# Nanobody variants against rat glutathione S-transferase alpha-4

The target was the C-terminal domain of glutathione S-transferase alpha-4 from Rattus norvegicus.

Target sequence: DLKERVRIDMYADGTQDLMMMIIGAPFKAPQEKEESLALAVKRAKNRYFPVFEKILKDHGEAFLVGNQLSWADIQLLEAILMVEEVSAPVLSDFPLLQAFKTRISNIPTIKKFLQPGSQRKPPP

Starting nanobody, numbered sequentially along the chain: EVQLVESGGGLVQPGRSLTLSCAASGFTVYEYVMGWYRQAPGKQRELVAAIYGEVTLYADSVKGRFTISRDNAKNSIYLQMNSLRPEDTALYYCAAAGFLRNDKYWGQGTQVTVSS

In silico complex, binder last:
């Protein structure tokens, strides 16, 4: 569906700025890195995650767009995981995002991708 | 000791392709933000592409033409550069930065020249 494809792209693009901030921070001087990561967590909690929490509430389905897994869901999951590496309790105020994280992470293909020994997370 | 060793640069004609490689030692590429930067003469060094986990980012000027990838078994990253243009001419650097640590590493660079 064309409308669904446009919405998928819009939601995926919405997380890109947050992820660019996080990925760009490690190349800064130590204090600037810490400040940039703190700002990224603050923006995630105050701007990005509230928006996606509302999208999930208003949509009322298991996925961001339609009733099937899409690229938008995968991108949001990745953004959540990246922010959690910086600040573990970040989803405490976002119960729908918590449920979303668990739900998407347990889809068999995604679950395999997230396990130790995969391309995402090699074993220790 | 930490090392980043780039390879694959060269002289190519516009429209052609190159693959750059960066072999890392002394750390695990999966645990770092890995990236490719480039610097043309008289210009500032700019980010071309970065990878962390399975998230990739690209500069607007290379989207759709360049692809960054990582091979954890070989502890390496790659940059596939397609549809090369003269403005892609630059010294290309492999870079690594600790996500929660303050360590940063840069390679010595590999020259890419796109010219008729």
């Amino acid at each position: 569906d064309l409308k669904e494809r446009v919405r998928i792209d819009m939601y995926a693009d919405g997380t890109q700025d947050l992820m660019m901030m996080i990925i760009g921070a490690p190349f800064k001087a130590p204090q600037e890195k810490e400040e940039s990561l703190a700002l990224a967590v603050k923006r995630a909690k105050n701007r990005y995650f509230p928006v996606f929490e509302k999208i999930l509430k208003d949509h009322g389905e298991a996925f961001l767009v339609g009733n099937q897994l899409s690229w938008a869901d995968i991108q949001l999951l990745e953004a959540i995981l990246m922010v959690e590496e910086v600040s573990a309790p970040v989803l405490s105020d976002f119960p729908l995002l918590q449920a979303f994280k668990t739900r998407i992470s347990n889809i068999p293909t995604i679950k395999k991708f997230l396990q130790p020994g995969s391309q995402r997370k090699p074993p220790p | 000791e930490v090392q980043l060793v780039e390879s694959g640069g060269g002289l190519v004609q516009p429209g052609r392709s190159l693959t750059l490689s960066c072999a890392a030692s002394g750390f695990t590429v999966y645990e770092y933000v890995m990236g490719w930067y480039r610097q043309a003469p008289g210009k500032q060094r700019e980010l071309v592409a970065a990878i962390y986990g399975e998230v990739t980012l690209y500069a607007d000027s290379v989207k759709g033409r360049f692809t960054i990838s990582r091979d954890n078994a070989k502890n390496s990253i790659y940059l596939q550069m397609n549809s090369l243009r003269p403005e892609d001419t630059a010294l290309y650097y492999c870079a690594a930065a600790g996500f929660l640590r303050n360590d940063k590493y840069w390679g010595q660079g590999t020259q890419v020249t796109v010219s008729s």

Every structure and binding effect described here was computed rather than measured.

## Variant 1: Ala97→Val

Ala97, in the binder's CDR3, lay against target Pro26 and Phe27. With valine there, the modelled interface deteriorated, and the starting design remained the current lead. The variant could not be placed reliably on the target, perhaps because a branched side chain needed more room than alanine's methyl group.

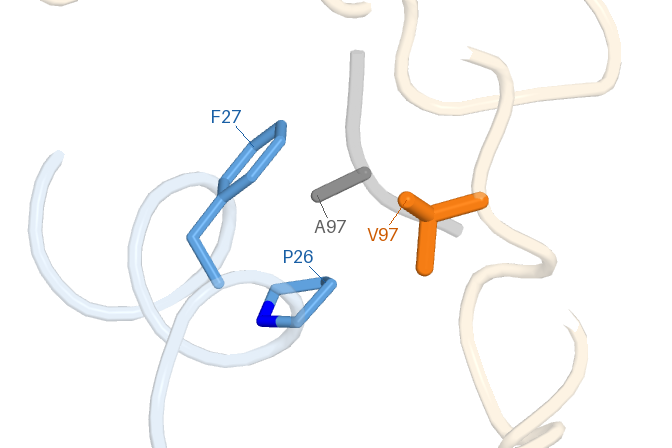
Ala97→Val beside target Pro26 and Phe27, with the old side chain in gray, the new one in orange and target residues in blue. Here and below, any dashes link polar atoms that lie close in one sampled model; the text counts only contacts that most of the models share.

## Variant 2: Tyr52→Leu and Lys104→Arg

Tyr52 in CDR2 touched target Ile23 and Met82 and hydrogen-bonded to Glu85. Lys104 in CDR3 rested on target Phe27 and bonded to the Lys28 backbone. The modelled interface deteriorated under the pair, leaving no trustworthy pose. Leucine lacks tyrosine's ring and hydroxyl, a plausible cost, but neither edit was tested alone.

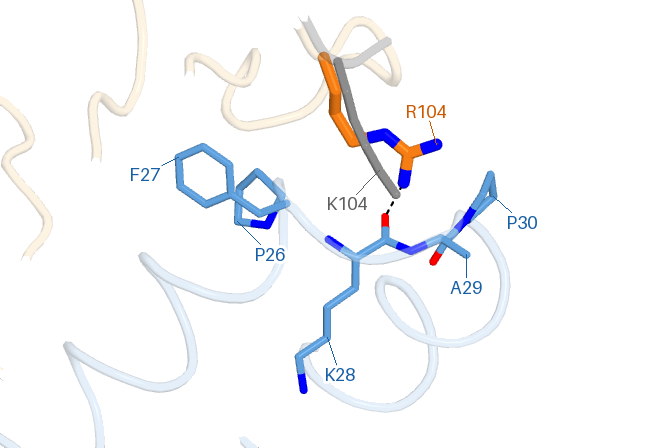
Lys104→Arg with target Pro26, Phe27, Lys28, Ala29 and Pro30.

## Variant 3: Ala97→Ile

Isoleucine replaced the CDR3 alanine that faced target Pro26 and Phe27. The modelled interface deteriorated. The binder's placement was uncertain, but the agreement with valine suggested that extra hydrophobic bulk did not suit this spot.

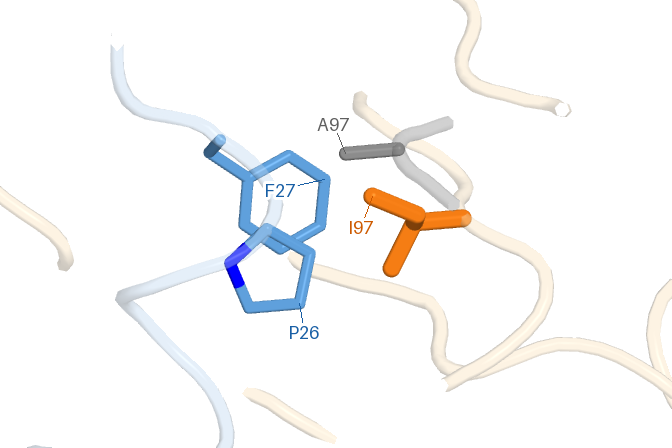
Ala97→Ile with target Pro26 and Phe27.

## Variant 4: Tyr30→Glu and Ala97→Tyr

Tyr30 in CDR1 leaned on target Arg120 and hydrogen-bonded to its backbone, while binder Ala97 met target Pro26 and Phe27. Changing both made the modelled interface deteriorate sharply, and no dependable pose emerged. An aromatic ring at position 97 would fit the crowding explanation, although the loss of Tyr30 may also have contributed.

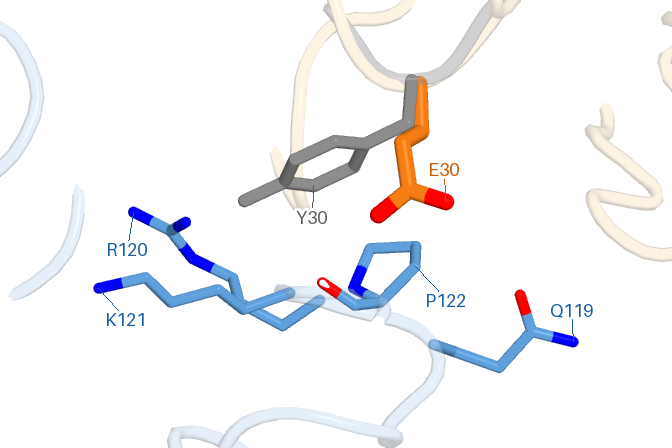
Tyr30→Glu, with the variant laid onto the earlier design's pose, near target Gln119, Arg120, Lys121 and Pro122.

## Variant 5: Ala95→Phe and Lys104→Tyr

Both original CDR3 residues touched target Phe27, and the lysine also bonded to the backbone of target Lys28. A large deterioration of the modelled interface followed. New contacts could not be assigned with confidence. Two added rings may have overfilled the space around Phe27, though their separate effects were unknown.

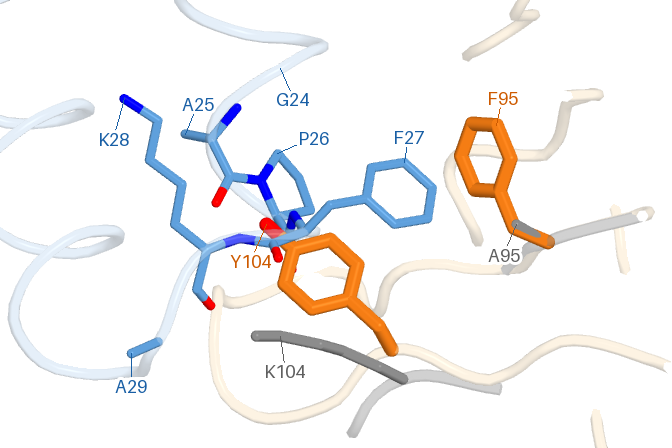
Ala95→Phe and Lys104→Tyr, with the variant laid onto the earlier design's pose, beside target residues Gly24 through Ala29.

## Variant 6: Asn102→Ile

Asn102 in CDR3 sat against Pro30, in a target helix. The modelled interface deteriorated with isoleucine, and the binding geometry became uncertain. The loop may have needed asparagine's polar amide, or tolerated a side chain branched near the backbone poorly.

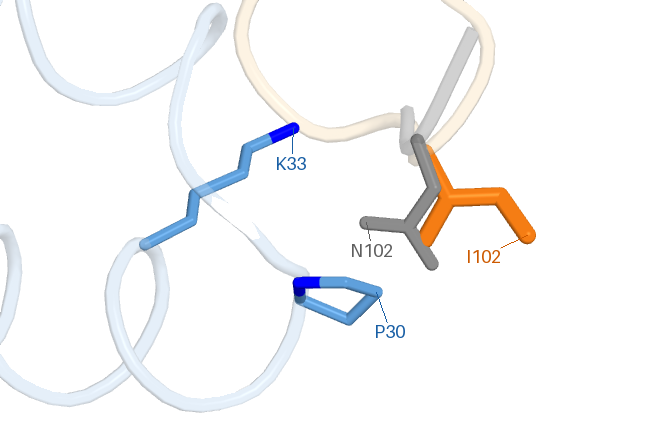
Asn102→Ile with target Pro30 and Lys33.

## Variant 7: Tyr52→Leu and Lys104→Asp

These edits replaced the CDR2 tyrosine that contacted target Ile23, Met82 and Glu85, and the CDR3 lysine that reached target Phe27 and Lys28. The modelled interface deteriorated severely, with no reliable pose. Leucine had done less harm when paired with Arg104, suggesting that short, negatively charged aspartate was a poorer neighbour for the Phe27 ring than a long side chain.

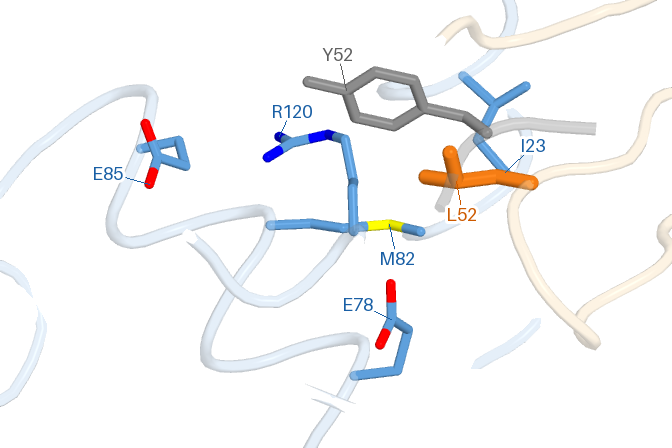
Tyr52→Leu with target Ile23, Glu78, Met82, Glu85 and Arg120.

## Variant 8: Gly53→Arg

Gly53 in CDR2 had no persistent contact with the target. Arginine improved the modelled interface, and this variant became the current lead. The new side chain formed a salt bridge with target Glu85, while binder framework residue Asn72 lost its hydrogen bond to target Gln119. Pairing a positive charge with the helix's carboxylate probably outweighed that loss.

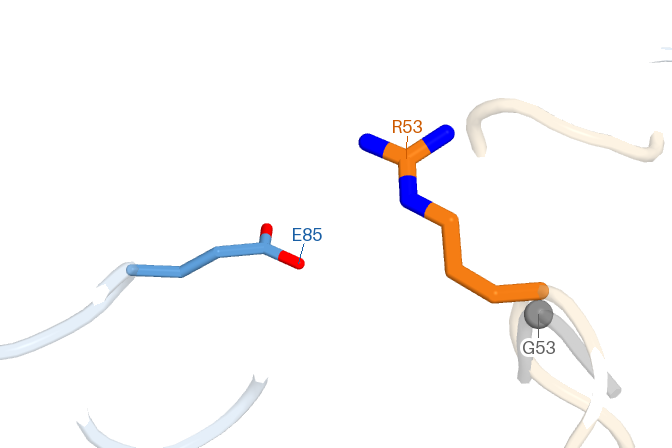
Gly53→Arg with target Glu85.

## Variant 9: Glu54→Val

In the current lead, Glu54 of CDR2 rested against target Phe113. Valine left the modelled interface essentially unchanged and was not kept. It touched target Glu78 as well as Phe113. Binder Asn72 gained a bond to the target Ser118 backbone and binder Leu100 met target Val86, but binder Tyr52 lost packing against target Glu85, as did binder Val55 against target Glu78 and Met82. Gains and losses may have cancelled.

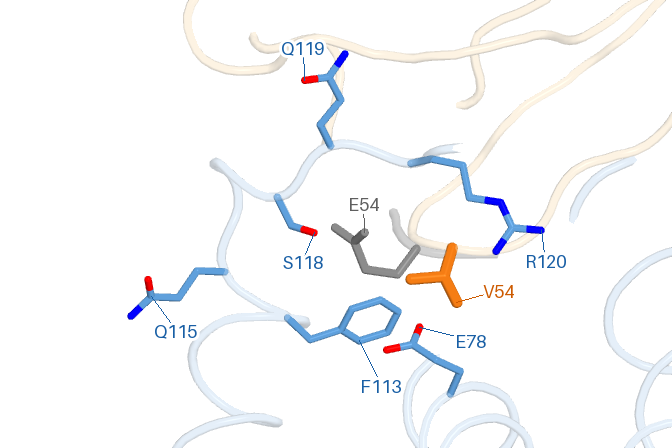
Glu54→Val among target residues including Glu78, Phe113 and Ser118.

## Variant 10: Ala97→Ile alongside Arg53

Binder Ala97 still touched target Pro26 and Phe27 in the current lead. Isoleucine again made the modelled interface deteriorate. It kept both contacts, and binder Leu47, Ala50 and Phe99 gained packing on that patch. However, binder Phe99 lost its backbone hydrogen bond to target Lys33, and binder Ala95 and Val55 parted from target Phe27 and Glu78, respectively. The larger side chain probably displaced its neighbours.

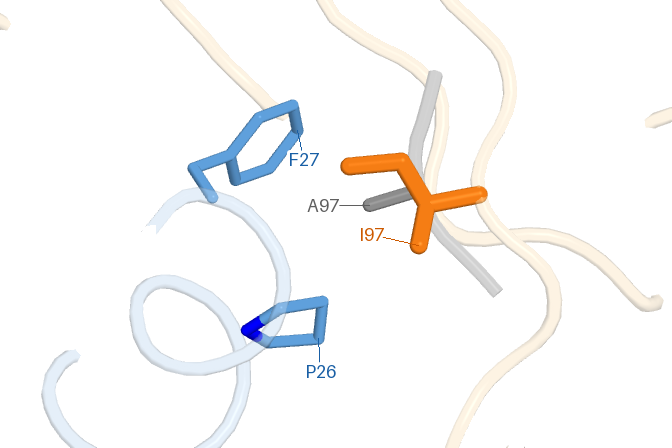
Ala97→Ile next to target Pro26 and Phe27.

## Variant 11: Glu54→Gly

This edit removed the CDR2 side chain that lay on target Phe113. The modelled interface improved, and Gly54 joined Arg53 in the current lead. Its backbone hydrogen-bonded to target Glu78, which binder Val55 no longer touched, and binder Asn72 bonded to the target Ser118 backbone. Valine had also removed the negative charge, without benefit, so glycine's small size or flexibility probably mattered by letting the backbone approach Glu78.

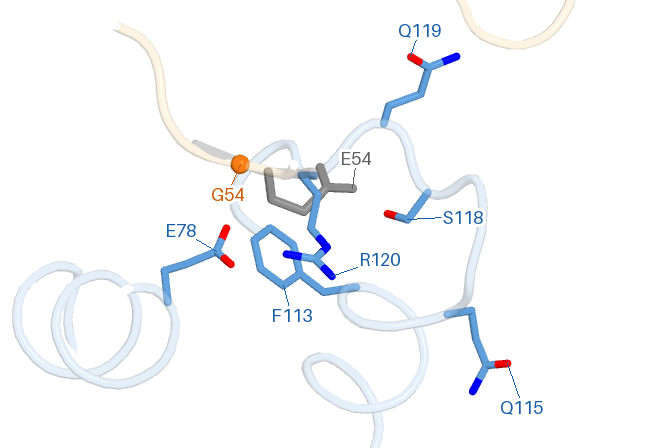
Glu54→Gly among target residues including Glu78, Phe113 and Ser118.

## Variant 12: Arg101→Thr

Arg101 in CDR3 hydrogen-bonded to target Lys33 through its backbone. The modelled interface held steady with threonine, and the current lead kept arginine. Thr101 made the same bond, which likely explained why the side chain mattered so little.

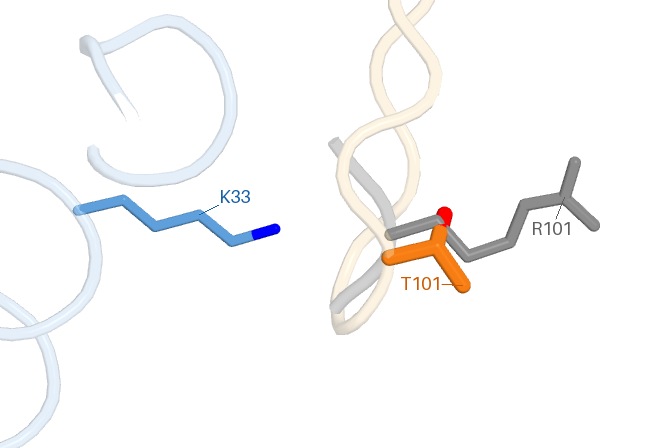
Arg101→Thr with target Lys33.

## Variant 13: Tyr30→Ser

At this stage Tyr30 in CDR1 formed a hydrogen bond with target Arg120. Serine made no appreciable difference to the modelled interface and was not carried forward. It had no lasting target contact, and binder Lys104 lost a bond to the target Phe27 backbone. Neither bond appeared to contribute much.

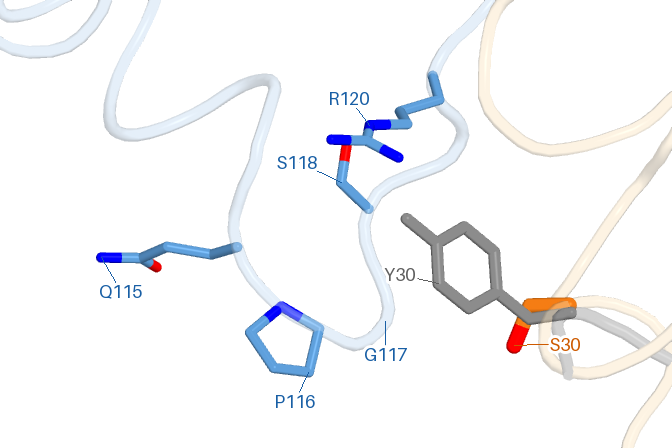
Tyr30→Ser with target Gln115, Pro116, Gly117, Ser118 and Arg120.

## Variant 14: Phe99→Leu

Phe99 in CDR3 contacted target Ile22, Glu85 and Val86, and its backbone bonded to target Lys33. With leucine the modelled interface improved, and the edit entered the current lead. Leu99 retained only the Lys33 bond and the Glu85 contact, while binder Lys104 lost its bond to the target Phe27 backbone. A smaller side chain may have fitted more easily, but the contacts did not explain the gain.

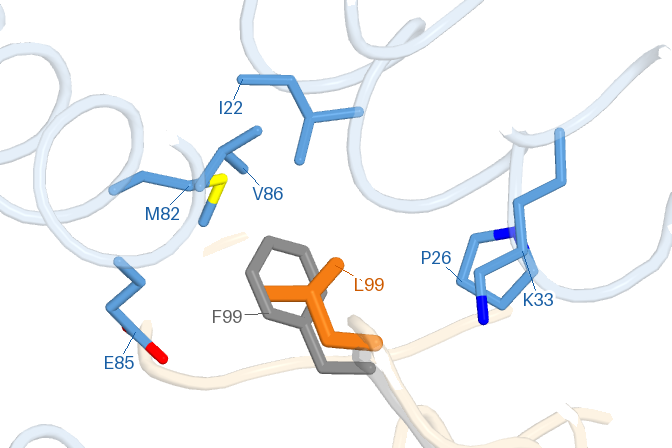
Phe99→Leu among target residues including Ile22, Lys33, Glu85 and Val86.

## Variant 15: Tyr30→Gly

Binder Tyr30 now only grazed Gly117 and Ser118 in a target loop. The modelled interface was about the same with glycine, so tyrosine stayed. Gly30 brushed target Pro122, and binder Thr28 settled against that proline. Binder Val55 regained target Glu78, and binder Asn72 bonded to the target Gln119 backbone. As with serine, the ring seemed dispensable.

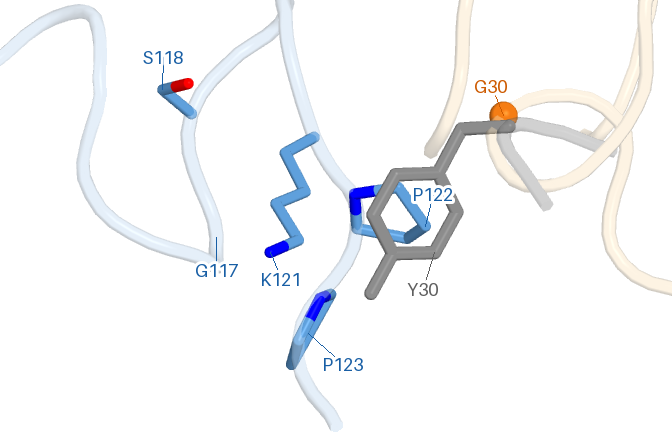
Tyr30→Gly with target Gly117, Ser118, Lys121, Pro122 and Pro123.

## Variant 16: Asn102→Val

Asn102 in CDR3 made only glancing contact with target Lys33. The modelled interface deteriorated on changing it to valine, which found no stable partner on the target. So small a contact loss hardly explained the result. Together with the isoleucine variant, it suggested that a branched hydrophobic residue could not replace asparagine's polarity or its influence on loop shape.

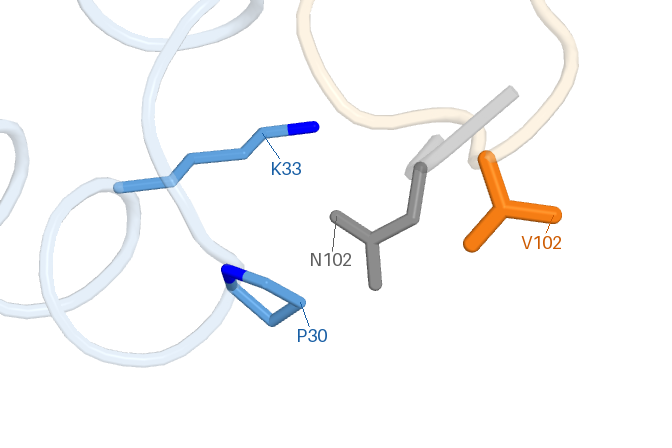
Asn102→Val with target Pro30 and Lys33.

## Variant 17: Glu31→Arg

Glu31 in CDR1 did not consistently touch the target. Reversing its charge neither improved nor worsened the modelled interface noticeably, and the current lead stood. Arginine also found no steady partner, suggesting that this position lay outside the working interface.

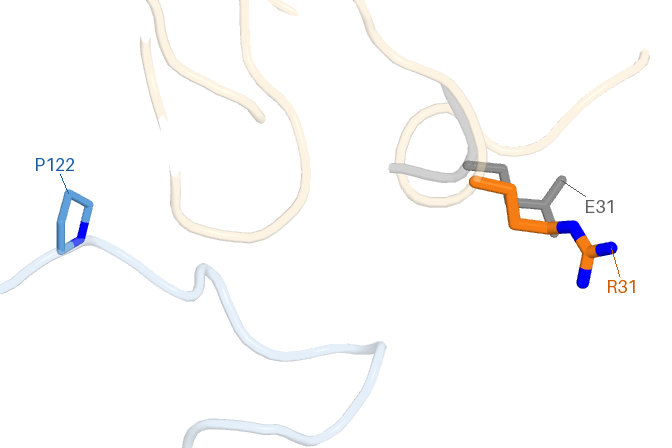
Glu31→Arg with target Pro122.

## Variant 18: Val33→Pro and Lys104→Met

Val33 in CDR1 touched target Ile23, Pro26 and Phe27. Lys104 in CDR3 lay on target Phe27 and bonded to the Lys28 backbone. The modelled interface improved, and both edits passed into the current lead.

Pro33 kept the contacts with target Pro26 and Phe27, and Met104 kept Phe27 without the hydrogen bond. Binder Ala50 also reached Phe27, while binder Arg53 no longer pressed against the like-charged target Arg120. A less polar enclosure for Phe27 and reduced charge repulsion were both plausible reasons, but neither edit could be credited separately.

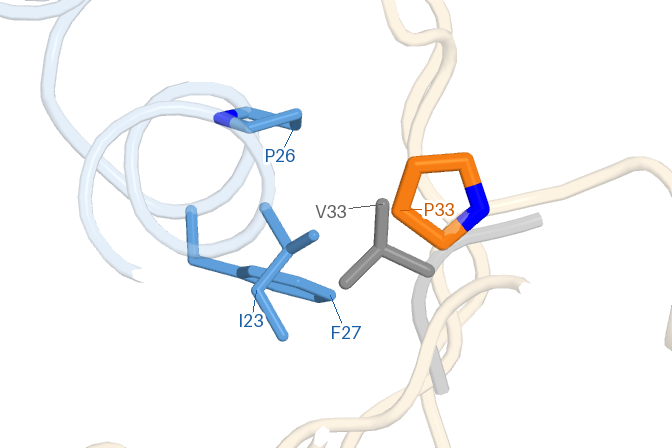
Val33→Pro with target Ile23, Pro26 and Phe27.

## The design with Val33→Pro, Gly53→Arg, Glu54→Gly, Phe99→Leu and Lys104→Met

Variant 18 ranked best overall. Its modelled interface was greatly improved over the starting design's, and its pose was predicted with confidence.

Final sequence: EVQLVESGGGLVQPGRSLTLSCAASGFTVYEYPMGWYRQAPGKQRELVAAIYRGVTLYADSVKGRFTISRDNAKNSIYLQMNSLRPEDTALYYCAAAGLLRNDMYWGQGTQVTVSS

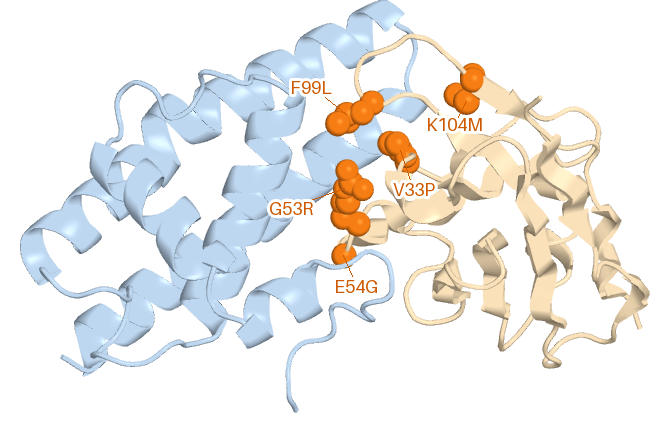
The whole final complex, with the target in pale blue, the binder in pale orange and the side chains that differ from the start as orange spheres.

## What the predictions favored for this target

The predictions favored a close, largely nonpolar enclosure for target Phe27, built from binder Pro33, Tyr37, Leu47, Ala50, Ala97 and Met104, with Pro33 and Ala97 also covering target Pro26. Binder position 97 did best as alanine, since every larger residue tried belonged to a poorer variant. Proline at 33 and methionine at 104 were supported only as a pair.

On the target's helices, binder Tyr52, Val55 and Leu57 together covered the hydrophobic surface of target Met19, Met20, Ile23 and Met82. Target Glu85 was best served by a hydrogen bond from binder Tyr52 and a positive charge from Arg53, with glycine preferred next door at 54. CDR3 held target Lys33 through the backbones of Gly98, Leu99 and Arg101 and a hydrogen bond from Asn102, while binder Leu100 lay on target Val86. Leucine was favored over phenylalanine at 99, and binder positions 30, 31 and 101 tolerated the single edits tried.

The predictions argued against added bulk at binder position 97 and branched hydrophobic residues at 102. On the evidence of paired edits only, they also disfavored leucine at 52, aspartate at 104, and aromatic rings placed at both 95 and 104.